A tyrosine, set on a strand beside a phenylalanine and next to a short helix, is the most distinctive residue of this site on pantetheine-phosphate adenylyltransferase from Eubacteriales. The binder is a 116-residue nanobody. Every structure and every judgement of binding here comes from computer prediction, and none from measurement.

Target sequence: MTKKAVITGSFNPVTSGHLFLLEQAQKLFDEVYMVILTNPEKTYKLSLEKRLSLLKDAVKPFDNVKIFAYDGFACDFCLSVGANLMLRGVRNDKDLQYELDLRRQNLEYKGIDTMILVTDEKHKNVSSTYVREHGHE

Starting nanobody: QVQLVESGGGLVQPGGRLRLSCAASGFTDEIQMVQWYRQSPGTERELVAAILLDGDSTDYGDSVKGRFTISRDNAKTTVYLEMNSLKPEDTATYYCSAGTSSGTYWGRGTQVTVSS

Here is the predicted structure of the unmutated complex.
Amino acid sequence: MTKKAVITGSFNPVTSGHLFLLEQAQKLFDEVYMVILTNPEKTYKLSLEKRLSLLKDAVKPFDNVKIFAYDGFACDFCLSVGANLMLRGVRNDKDLQYELDLRRQNLEYKGIDTMILVTDEKHKNVSSTYVREHGHE
Amino acid sequence: QVQLVESGGGLVQPGGRLRLSCAASGFTDEIQMVQWYRQSPGTERELVAAILLDGDSTDYGDSVKGRFTISRDNAKTTVYLEMNSLKPEDTATYYCSAGTSSGTYWGRGTQVTVSS
């Protein structure tokens, strides 16, 4: 059975954090989708065309990555491609609370779970402090 | 120019069947996925079925699983939705959408009404 994962975002533009997620996803999954969600309620600095162009360029070193620009709910995309997990990144505690709320909503909506990874290099020292406070190893 | 045209909607009694078609033309990018959505007045659109055109994987919304079947022709220019055992709650405008690496494209919709 092919294991599939979905990385969603505005990619406005794609960042090293997104590419870190992709790198980790490819260690665990057979296919990875990078999906630009086109949310009409958000204002984007870059056009969809520019965001797609930058994303396509950024993923060139990676094999077996599929790109979509999707007008719909992320969970519906996951179900449509048979993906088991969404992958999301967080930089700090504020991002984490937002992502935990989204995870709960997605689980309730269509039963799609989320793998959350720490992706911001600015948090290397915070990560060390977090481990000392929560894991002590 | 990119165009998706739905057809096959109509009025049918409960327990009946219909086949919807979604014909695609004018695409310059490869169509990678086709979805059927439906929407009743005052509701959000609901995913009904999806097919990946690379390998023909299919998936369905819970409300239609076992009753509806999505398929395509060999040329990948027409996608079908076979709807069996229709219920009044299936009444909606049905839209097809095509997903590519450059965007999502929508048809104008076709009305399905299930009423006695």
């Amino acid at each position: 059975m092919t294991k599939k994962a979905v990385i969603t975002g505005s990619f406005n533009p794609v960042t090293s954090g997104h590419l870190f997620l992709l790198e980790q996803a490819q260690k665990l999954f057979d296919e990875v989708y990078m999906v630009i969600l086109t949310n009409p309620e958000k204002t984007y600095k870059l056009s969809l065309e520019k965001r797609l162009s930058l994303l396509k360029d950024a993923v060139k070193p990676f094999d077996n990555v599929k790109i979509f620009a999707y007008d719909g709910f992320a969970c519906d995309f996951c179900l449509s491609v048979g993906a088991n997990l969404m992958l999301r990144g967080v930089r700090n505690d504020k991002d984490l609370q937002y992502e935990l709320d989204l995870r709960r909503q997605n689980l309730e909506y269509k039963g799609i779970d989320t793998m959350i990874l720490v992706t911001d290099e600015k948090h290397k020292n915070v990560s060390s402090t977090y481990v000392r406070e929560h894991g002590h190893e | 120019q990119v165009q998706l045209v739905e057809s096959g909607g109509g009025l049918v009694q409960p327990g009946g069947r219909l086949r919807l078609s979604c014909a695609a033309s004018g695409f310059t990018d490869e169509i990678q996925m086709v979805q059927w959505y439906r929407q009743s007045p005052g509701t959000e659109r609901e995913l009904v079925a999806a097919i990946l055109l690379d390998g023909d994987s299919t998936d369905y919304g819970d409300s239609v699983k076992g009753r509806f079947t999505i398929s395509r022709d060999n040329a990948k220019t027409t996608v079908y939705l076979e709807m069996n055992s229709l219920k009044p709650e299936d009444t909606a405008t049905y839209y097809c959408s095509a997903g590519t690496s450059s965007g999502t494209y929508w048809g104008r919709g076709t009305q399905v009404t299930v009423s006695s």

Residues are numbered sequentially along each chain, without an antibody numbering scheme. The target's Tyr70 belongs to a strand that also carries Lys66, Ile67, Phe68 and Ala69. Asp71 follows in a loop, and the adjoining helix presents Asp76, Phe77, Leu79, Ser80 and Val81. Each trial makes a substitution in the baseline, the best design so far, and is judged against it.

## Trial 1: p.Met33Ile

The binder's Met33, in CDR1, lies against the target's Phe68, Tyr70, Phe77 and Ser80. Isoleucine here is predicted to impair binding severely, and the baseline stands. The model cannot place the variant reliably. Both residues are hydrophobic, so shape is the likely cause: flexible methionine can thread between aromatic rings, whereas isoleucine is shorter and branches next to the backbone.

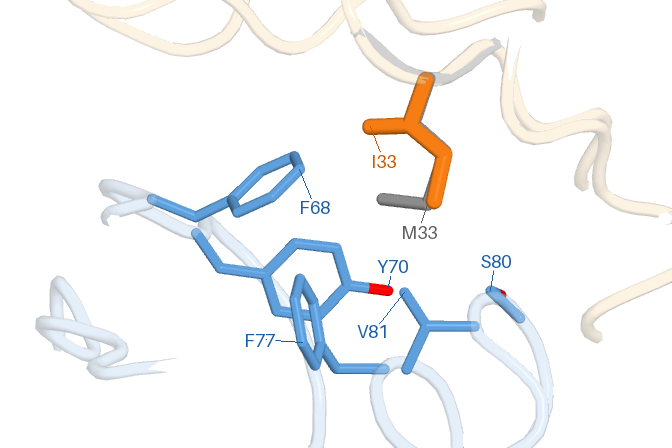
p.Met33Ile, laid onto the baseline's pose near Phe68, Tyr70 and Phe77, with the old side chain gray, the new one orange and target residues blue. Throughout, dashed lines are the polar contacts of just the one model drawn; the description keeps to bonds found in a majority of the models.

## Trial 2: p.Leu52Ile

In CDR2, the binder's Leu52 rests on the target's Val81. Computed binding goes down sharply with isoleucine, so leucine stays. No dependable binding arrangement emerges. Since the two residues are isomers, the result suggests that this contact depends on where the side chain branches as well as on its hydrophobicity.

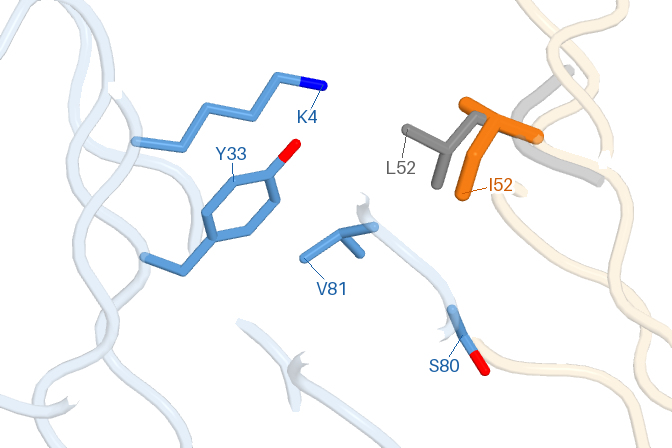
p.Leu52Ile beside the target's Tyr33, Ser80 and Val81.

## Trial 3: p.Thr100Val

Thr100, in the binder's CDR3, only grazes the target's Ile67, Phe68 and Ala69. The valine variant is less likely to bind, by the model, and is set aside. Valine keeps just a faint contact with Ala69, and the binder's Thr104 loses its backbone hydrogen bond to that residue. Valine resembles threonine in shape but lacks the hydroxyl, which may help hold the loop against the target strand.

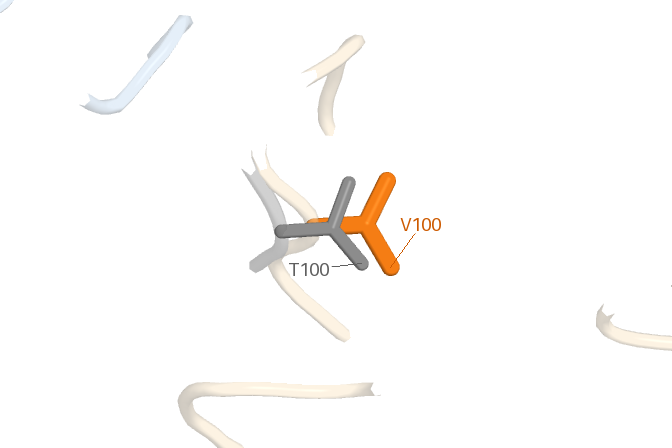
p.Thr100Val, with no target residue close enough to be drawn.

## Trial 4: p.Ser102Asp

The binder's Ser102 makes only glancing contact with the target's Leu48, Leu52 and Ala69. With aspartate, the modelled interface deteriorates greatly, and the baseline is unchanged. The variant's position on the target is uncertain. A plausible reason is that a carboxylate among these nonpolar neighbours would shed water without gaining a charged partner.

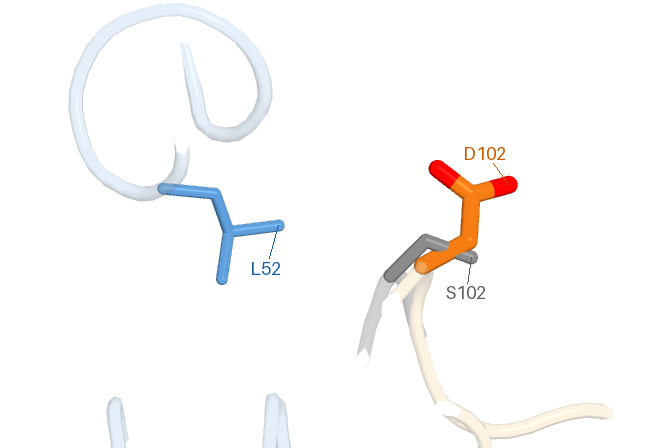
p.Ser102Asp, laid onto the baseline's pose beside the target's Leu52.

## Trial 5: p.Ser101Glu

Ser101 of the binder brushes the target's Leu52, Lys56, Ile67, Phe68 and Ala69. Glutamate is predicted to improve binding, and this variant becomes the baseline.

Glu101 forms a salt bridge with Lys56, leans on Ile67 and makes a backbone hydrogen bond with Ala69. The binder's Gln32 also gains a hydrogen bond to the Ile67 backbone, and its Thr100 pairs backbone to backbone with Ala69. Glutamate appears long enough to reach the lysine, which may in turn settle CDR3 along the strand. Unlike the aspartate at position 102, this acid has an evident partner.

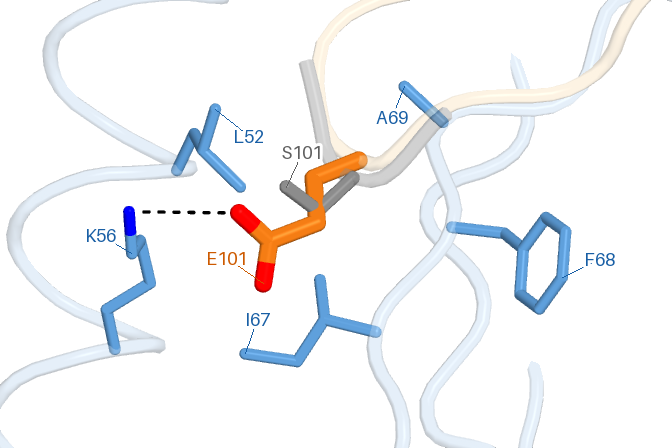
p.Ser101Glu with the target's Leu52, Lys56, Ile67 and Ala69.

## Trial 6: p.Ala50Ser

The methyl group of the binder's Ala50, in CDR2, sits against the target's Ser80. Serine makes the design far less likely to bind, by the model, and is not retained.

Ser50 keeps the contact and adds a hydrogen bond to the Ser80 backbone. However, the binder's Met33 loses touch with Ser80, and the bonds just gained by Gln32 and Thr100 disappear. The spot may be too snug for even an added hydroxyl, so that one new hydrogen bond comes at the expense of the wider fit.

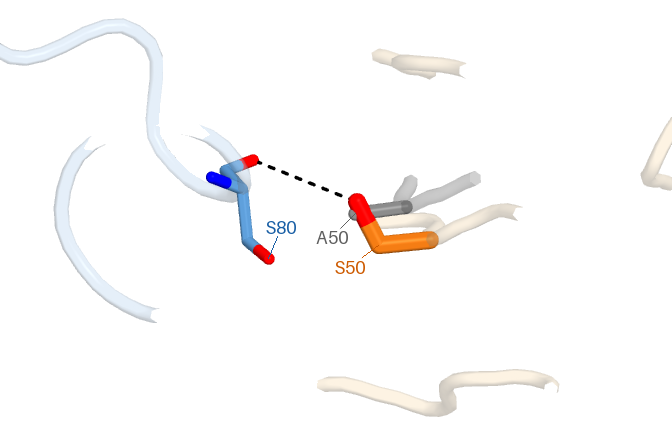
p.Ala50Ser against the target's Ser80.

## Trial 7: p.Gly99Asn

Gly99, in the binder's CDR3, has no side chain and scarcely meets the target's Phe68. Computed binding goes down with asparagine, leaving the baseline as it is. Asn99 reaches the target's Tyr70, while the binder loses the salt bridge from its Asp54 to Lys66 and the backbone bond from its Thr100 to Ala69. A polar amide beside aromatic rings probably offers too little to offset these losses.

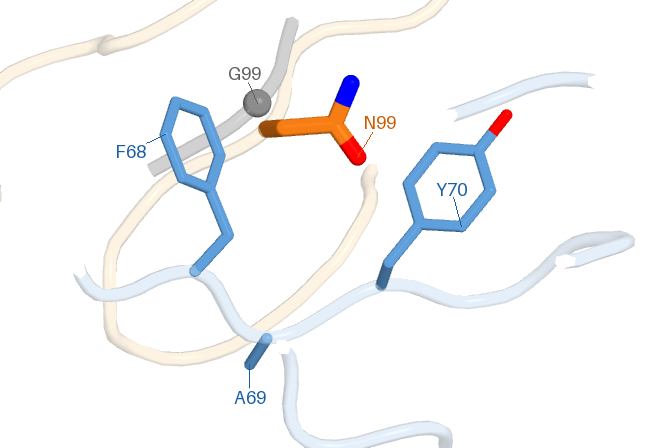
p.Gly99Asn near the target's Phe68, Ala69 and Tyr70.

## Trial 8: p.Leu52Asn

This substitution again replaces the binder's Leu52, the partner of the target's Val81. A large loss of binding is predicted, and leucine is kept. The model finds no convincing placement for the variant. Asparagine branches where leucine does but is polar, while isoleucine is nonpolar but branches differently. Together they suggest that the position needs both leucine's shape and its hydrophobicity.

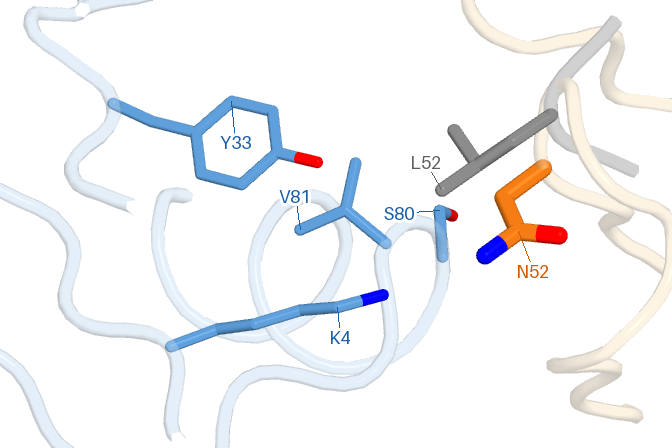
p.Leu52Asn beside the target's Tyr33, Ser80 and Val81.

## Trial 9: p.Gln35Trp

The binder's Gln35 hydrogen-bonds to the target's Tyr70 and Ser80 and also lies against the Tyr70 ring. The modelled interface deteriorates badly with tryptophan, so the baseline holds. The prediction gives no trustworthy complex. A rigid indole is unlikely to reproduce the amide's bridge between strand and helix, and it may also crowd the centre of the interface.

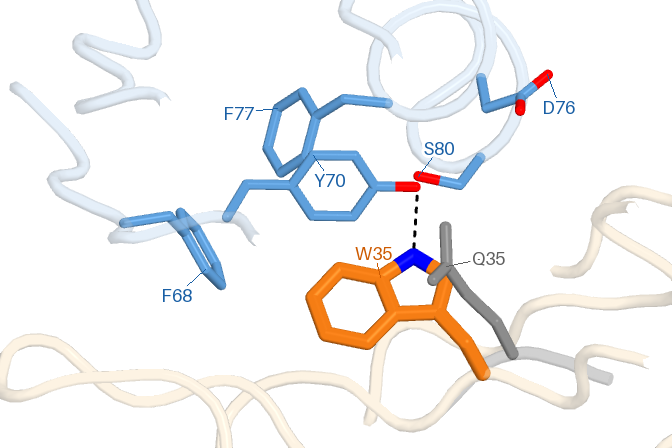
p.Gln35Trp among the target's Phe68, Tyr70, Phe77 and Ser80.

## Trial 10: p.Gln35Ala

Here the same binder glutamine, with its bonds to the target's Tyr70 and Ser80, is cut back to a methyl group. Computed binding falls steeply, and Gln35 remains. This variant also cannot be positioned with confidence. Crowding cannot explain a loss with alanine, so the likely common cause at this position is removal of the amide and its hydrogen bonds.

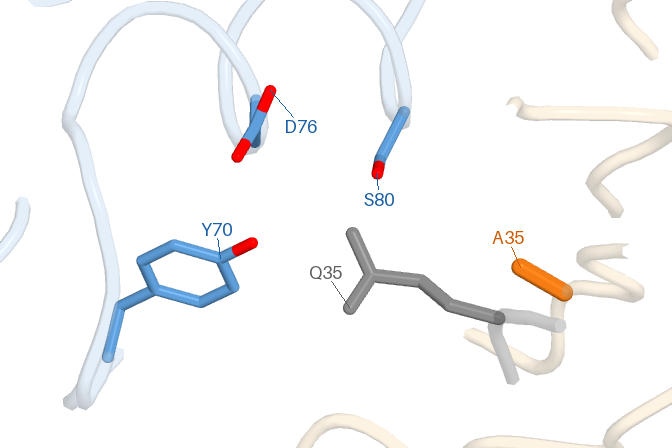
p.Gln35Ala facing the target's Tyr70, Asp76 and Ser80.

## Trial 11: p.Glu101Tyr

The binder's Glu101 pairs with the target's Lys56, contacts Ile67 and bonds through its backbone to Ala69. Tyrosine is predicted to impair binding greatly and is not carried forward. The model settles on no clear arrangement. Lost charge is probably only part of the reason, since the original serine is also neutral and gives a well-defined complex. The ring may be too bulky for the space between the lysine and the strand.

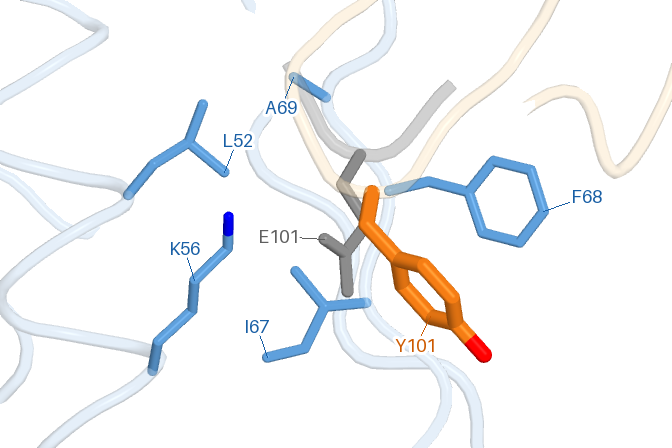
p.Glu101Tyr with the target's Leu52, Lys56, Ile67 and Ala69.

## Trial 12: p.Thr104Arg

Thr104, in the binder's CDR3, hydrogen-bonds to the backbone of the target's Ala69 and Asp71 and rests against Asp71. By the model, the arginine variant is less likely to bind, and threonine stays.

Arg104 forms a salt bridge with Asp71 and both contacts and hydrogen-bonds to Tyr70. In exchange, threonine's bonds to the target backbone go, as do the binder's Trp106 bond to Asp71, its Thr100 bond to Ala69 and its Gln35 packing against Tyr70. The long side chain seems to displace a network worth more than the new charge pair.

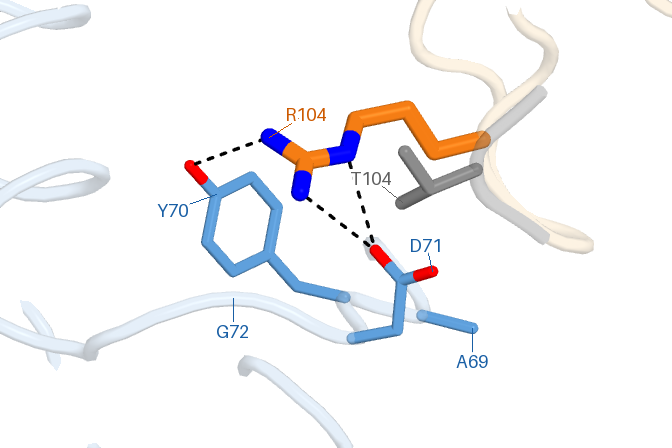
p.Thr104Arg near the target's Ala69, Tyr70 and Asp71.

## Trial 13: p.Gly99Val

The binder's Gly99, only lightly in contact with the target's Phe68, is now replaced by valine. The modelled interface improves, and the variant becomes the baseline, with Glu101 retained.

Val99 nestles against the target's Tyr70. The binder's Tyr37 gains packing and a hydrogen bond with Asp76, and its Leu52 reaches Phe68, although its Met33 leaves that ring. The Asp54 salt bridge and the Thr100 backbone bond are lost, just as with asparagine, so those losses alone do not decide the outcome. The likely difference is that valine offers the tyrosine a compact, nonpolar surface.

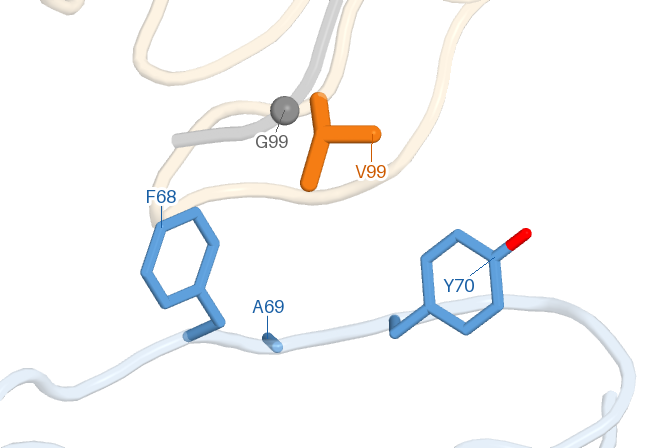
p.Gly99Val near the target's Phe68, Ala69 and Tyr70.

## Trial 14: p.Glu101Arg

In this baseline, the binder's Glu101 touches the target's Leu52 and keeps its salt bridge with Lys56. Arginine sends computed binding far down, so glutamate is preserved. No reliable complex is obtained. Reversing the charge presumably turns attraction to Lys56 into repulsion, and arginine, like tyrosine, may also be too large here.

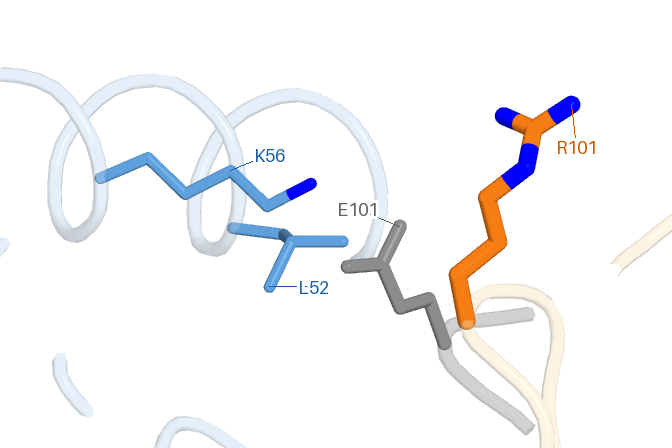
p.Glu101Arg, laid onto the baseline's pose beside the target's Leu52 and Lys56.

## Trial 15: p.Asp59Met

Asp59, in the binder's CDR2, now lies against the target's Ser80 and hydrogen-bonds to the backbone of Gly82. The methionine variant is more likely to bind, by the model, and takes over as the baseline.

Met59 gives up that hydrogen bond and covers Leu79 and Ser80. Elsewhere in the binder, Val99 gains contact with Phe68, Glu101 lies closer against Lys56, and Thr100 recovers its backbone bond to Ala69. The recent contacts of its Tyr37 with Asp76 and its Leu52 with Phe68 are lost. A flexible, nonpolar side chain probably suits Leu79 better than a carboxylate does, and may let the nanobody seat itself more favorably.

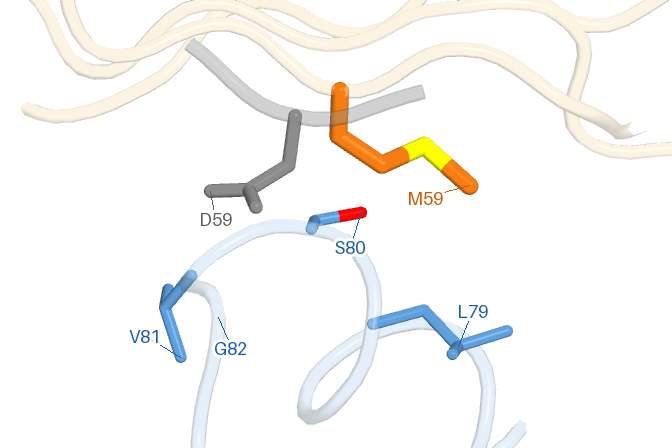
p.Asp59Met beside the target's Leu79, Ser80, Val81 and Gly82.

## Trial 16: p.Ala50Leu

Leucine replaces the binder's Ala50, which still abuts the target's Ser80. This is predicted to impair binding heavily, and alanine stays. The model cannot dock the variant with any certainty. Since polar serine and nonpolar leucine both fare poorly, the simplest inference is that there is little room beyond a methyl group.

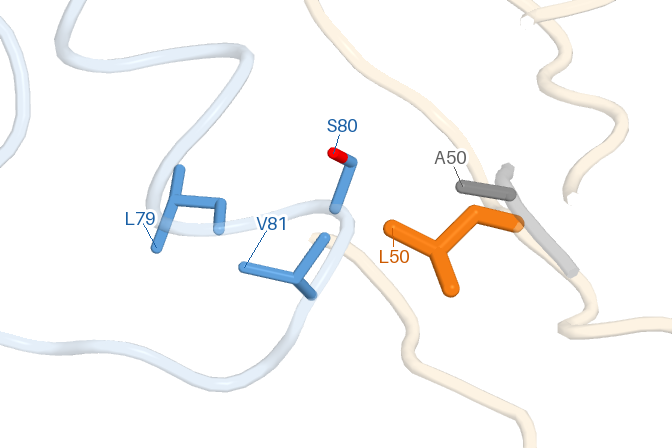
p.Ala50Leu near the target's Leu79, Ser80 and Val81.

## What the predictions favor

The best design carries p.Asp59Met+p.Gly99Val+p.Ser101Glu. It is far more likely to bind than the starting nanobody, by the model, and its interface is predicted with confidence.

Final nanobody: QVQLVESGGGLVQPGGRLRLSCAASGFTDEIQMVQWYRQSPGTERELVAAILLDGDSTMYGDSVKGRFTISRDNAKTTVYLEMNSLKPEDTATYYCSAVTESGTYWGRGTQVTVSS

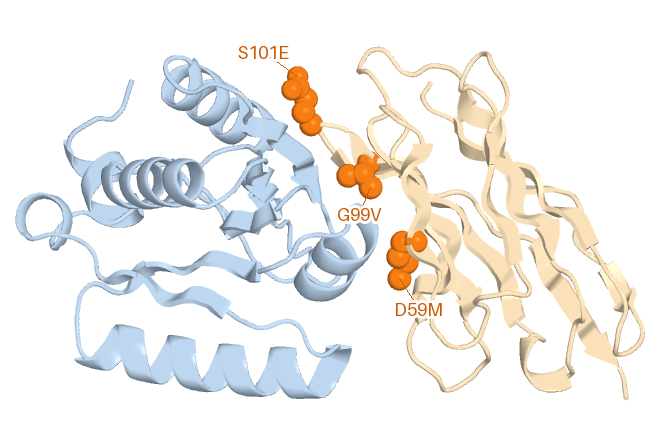
The whole final complex, with the target pale blue, the binder pale orange and the side chains that differ from the start as orange spheres.

The predictions favor a binder that surrounds the target's Tyr70 with both polar and nonpolar partners. The binder's Gln35 bridges Tyr70 and Ser80 with its amide, Tyr37 hydrogen-bonds to Tyr70, and a compact hydrophobic residue at position 99 covers Tyr70 and Phe68. Against the target helix, the model prefers closely fitted nonpolar side chains: flexible methionine at binder positions 33 and 59, alanine at 50 and leucine at 52.

Along the target strand, the favored design hydrogen-bonds to the backbone of Ile67 through Gln32 and to that of Ala69 through Thr100 and Thr104. The binder's Thr104 and Trp106 hold the target's Asp71, and glutamate at binder position 101 answers Lys56.

The predictions disfavor isoleucine at binder positions 33 and 52, polar amides at 52 and 99, and enlargement at 50. They also argue against losing the amide at 35 or the threonines at 100 and 104, against a bulky or positive residue at 101, and against an unpaired acid at 102. In these models, a new hydrogen bond or salt bridge helps only when the surrounding fit survives.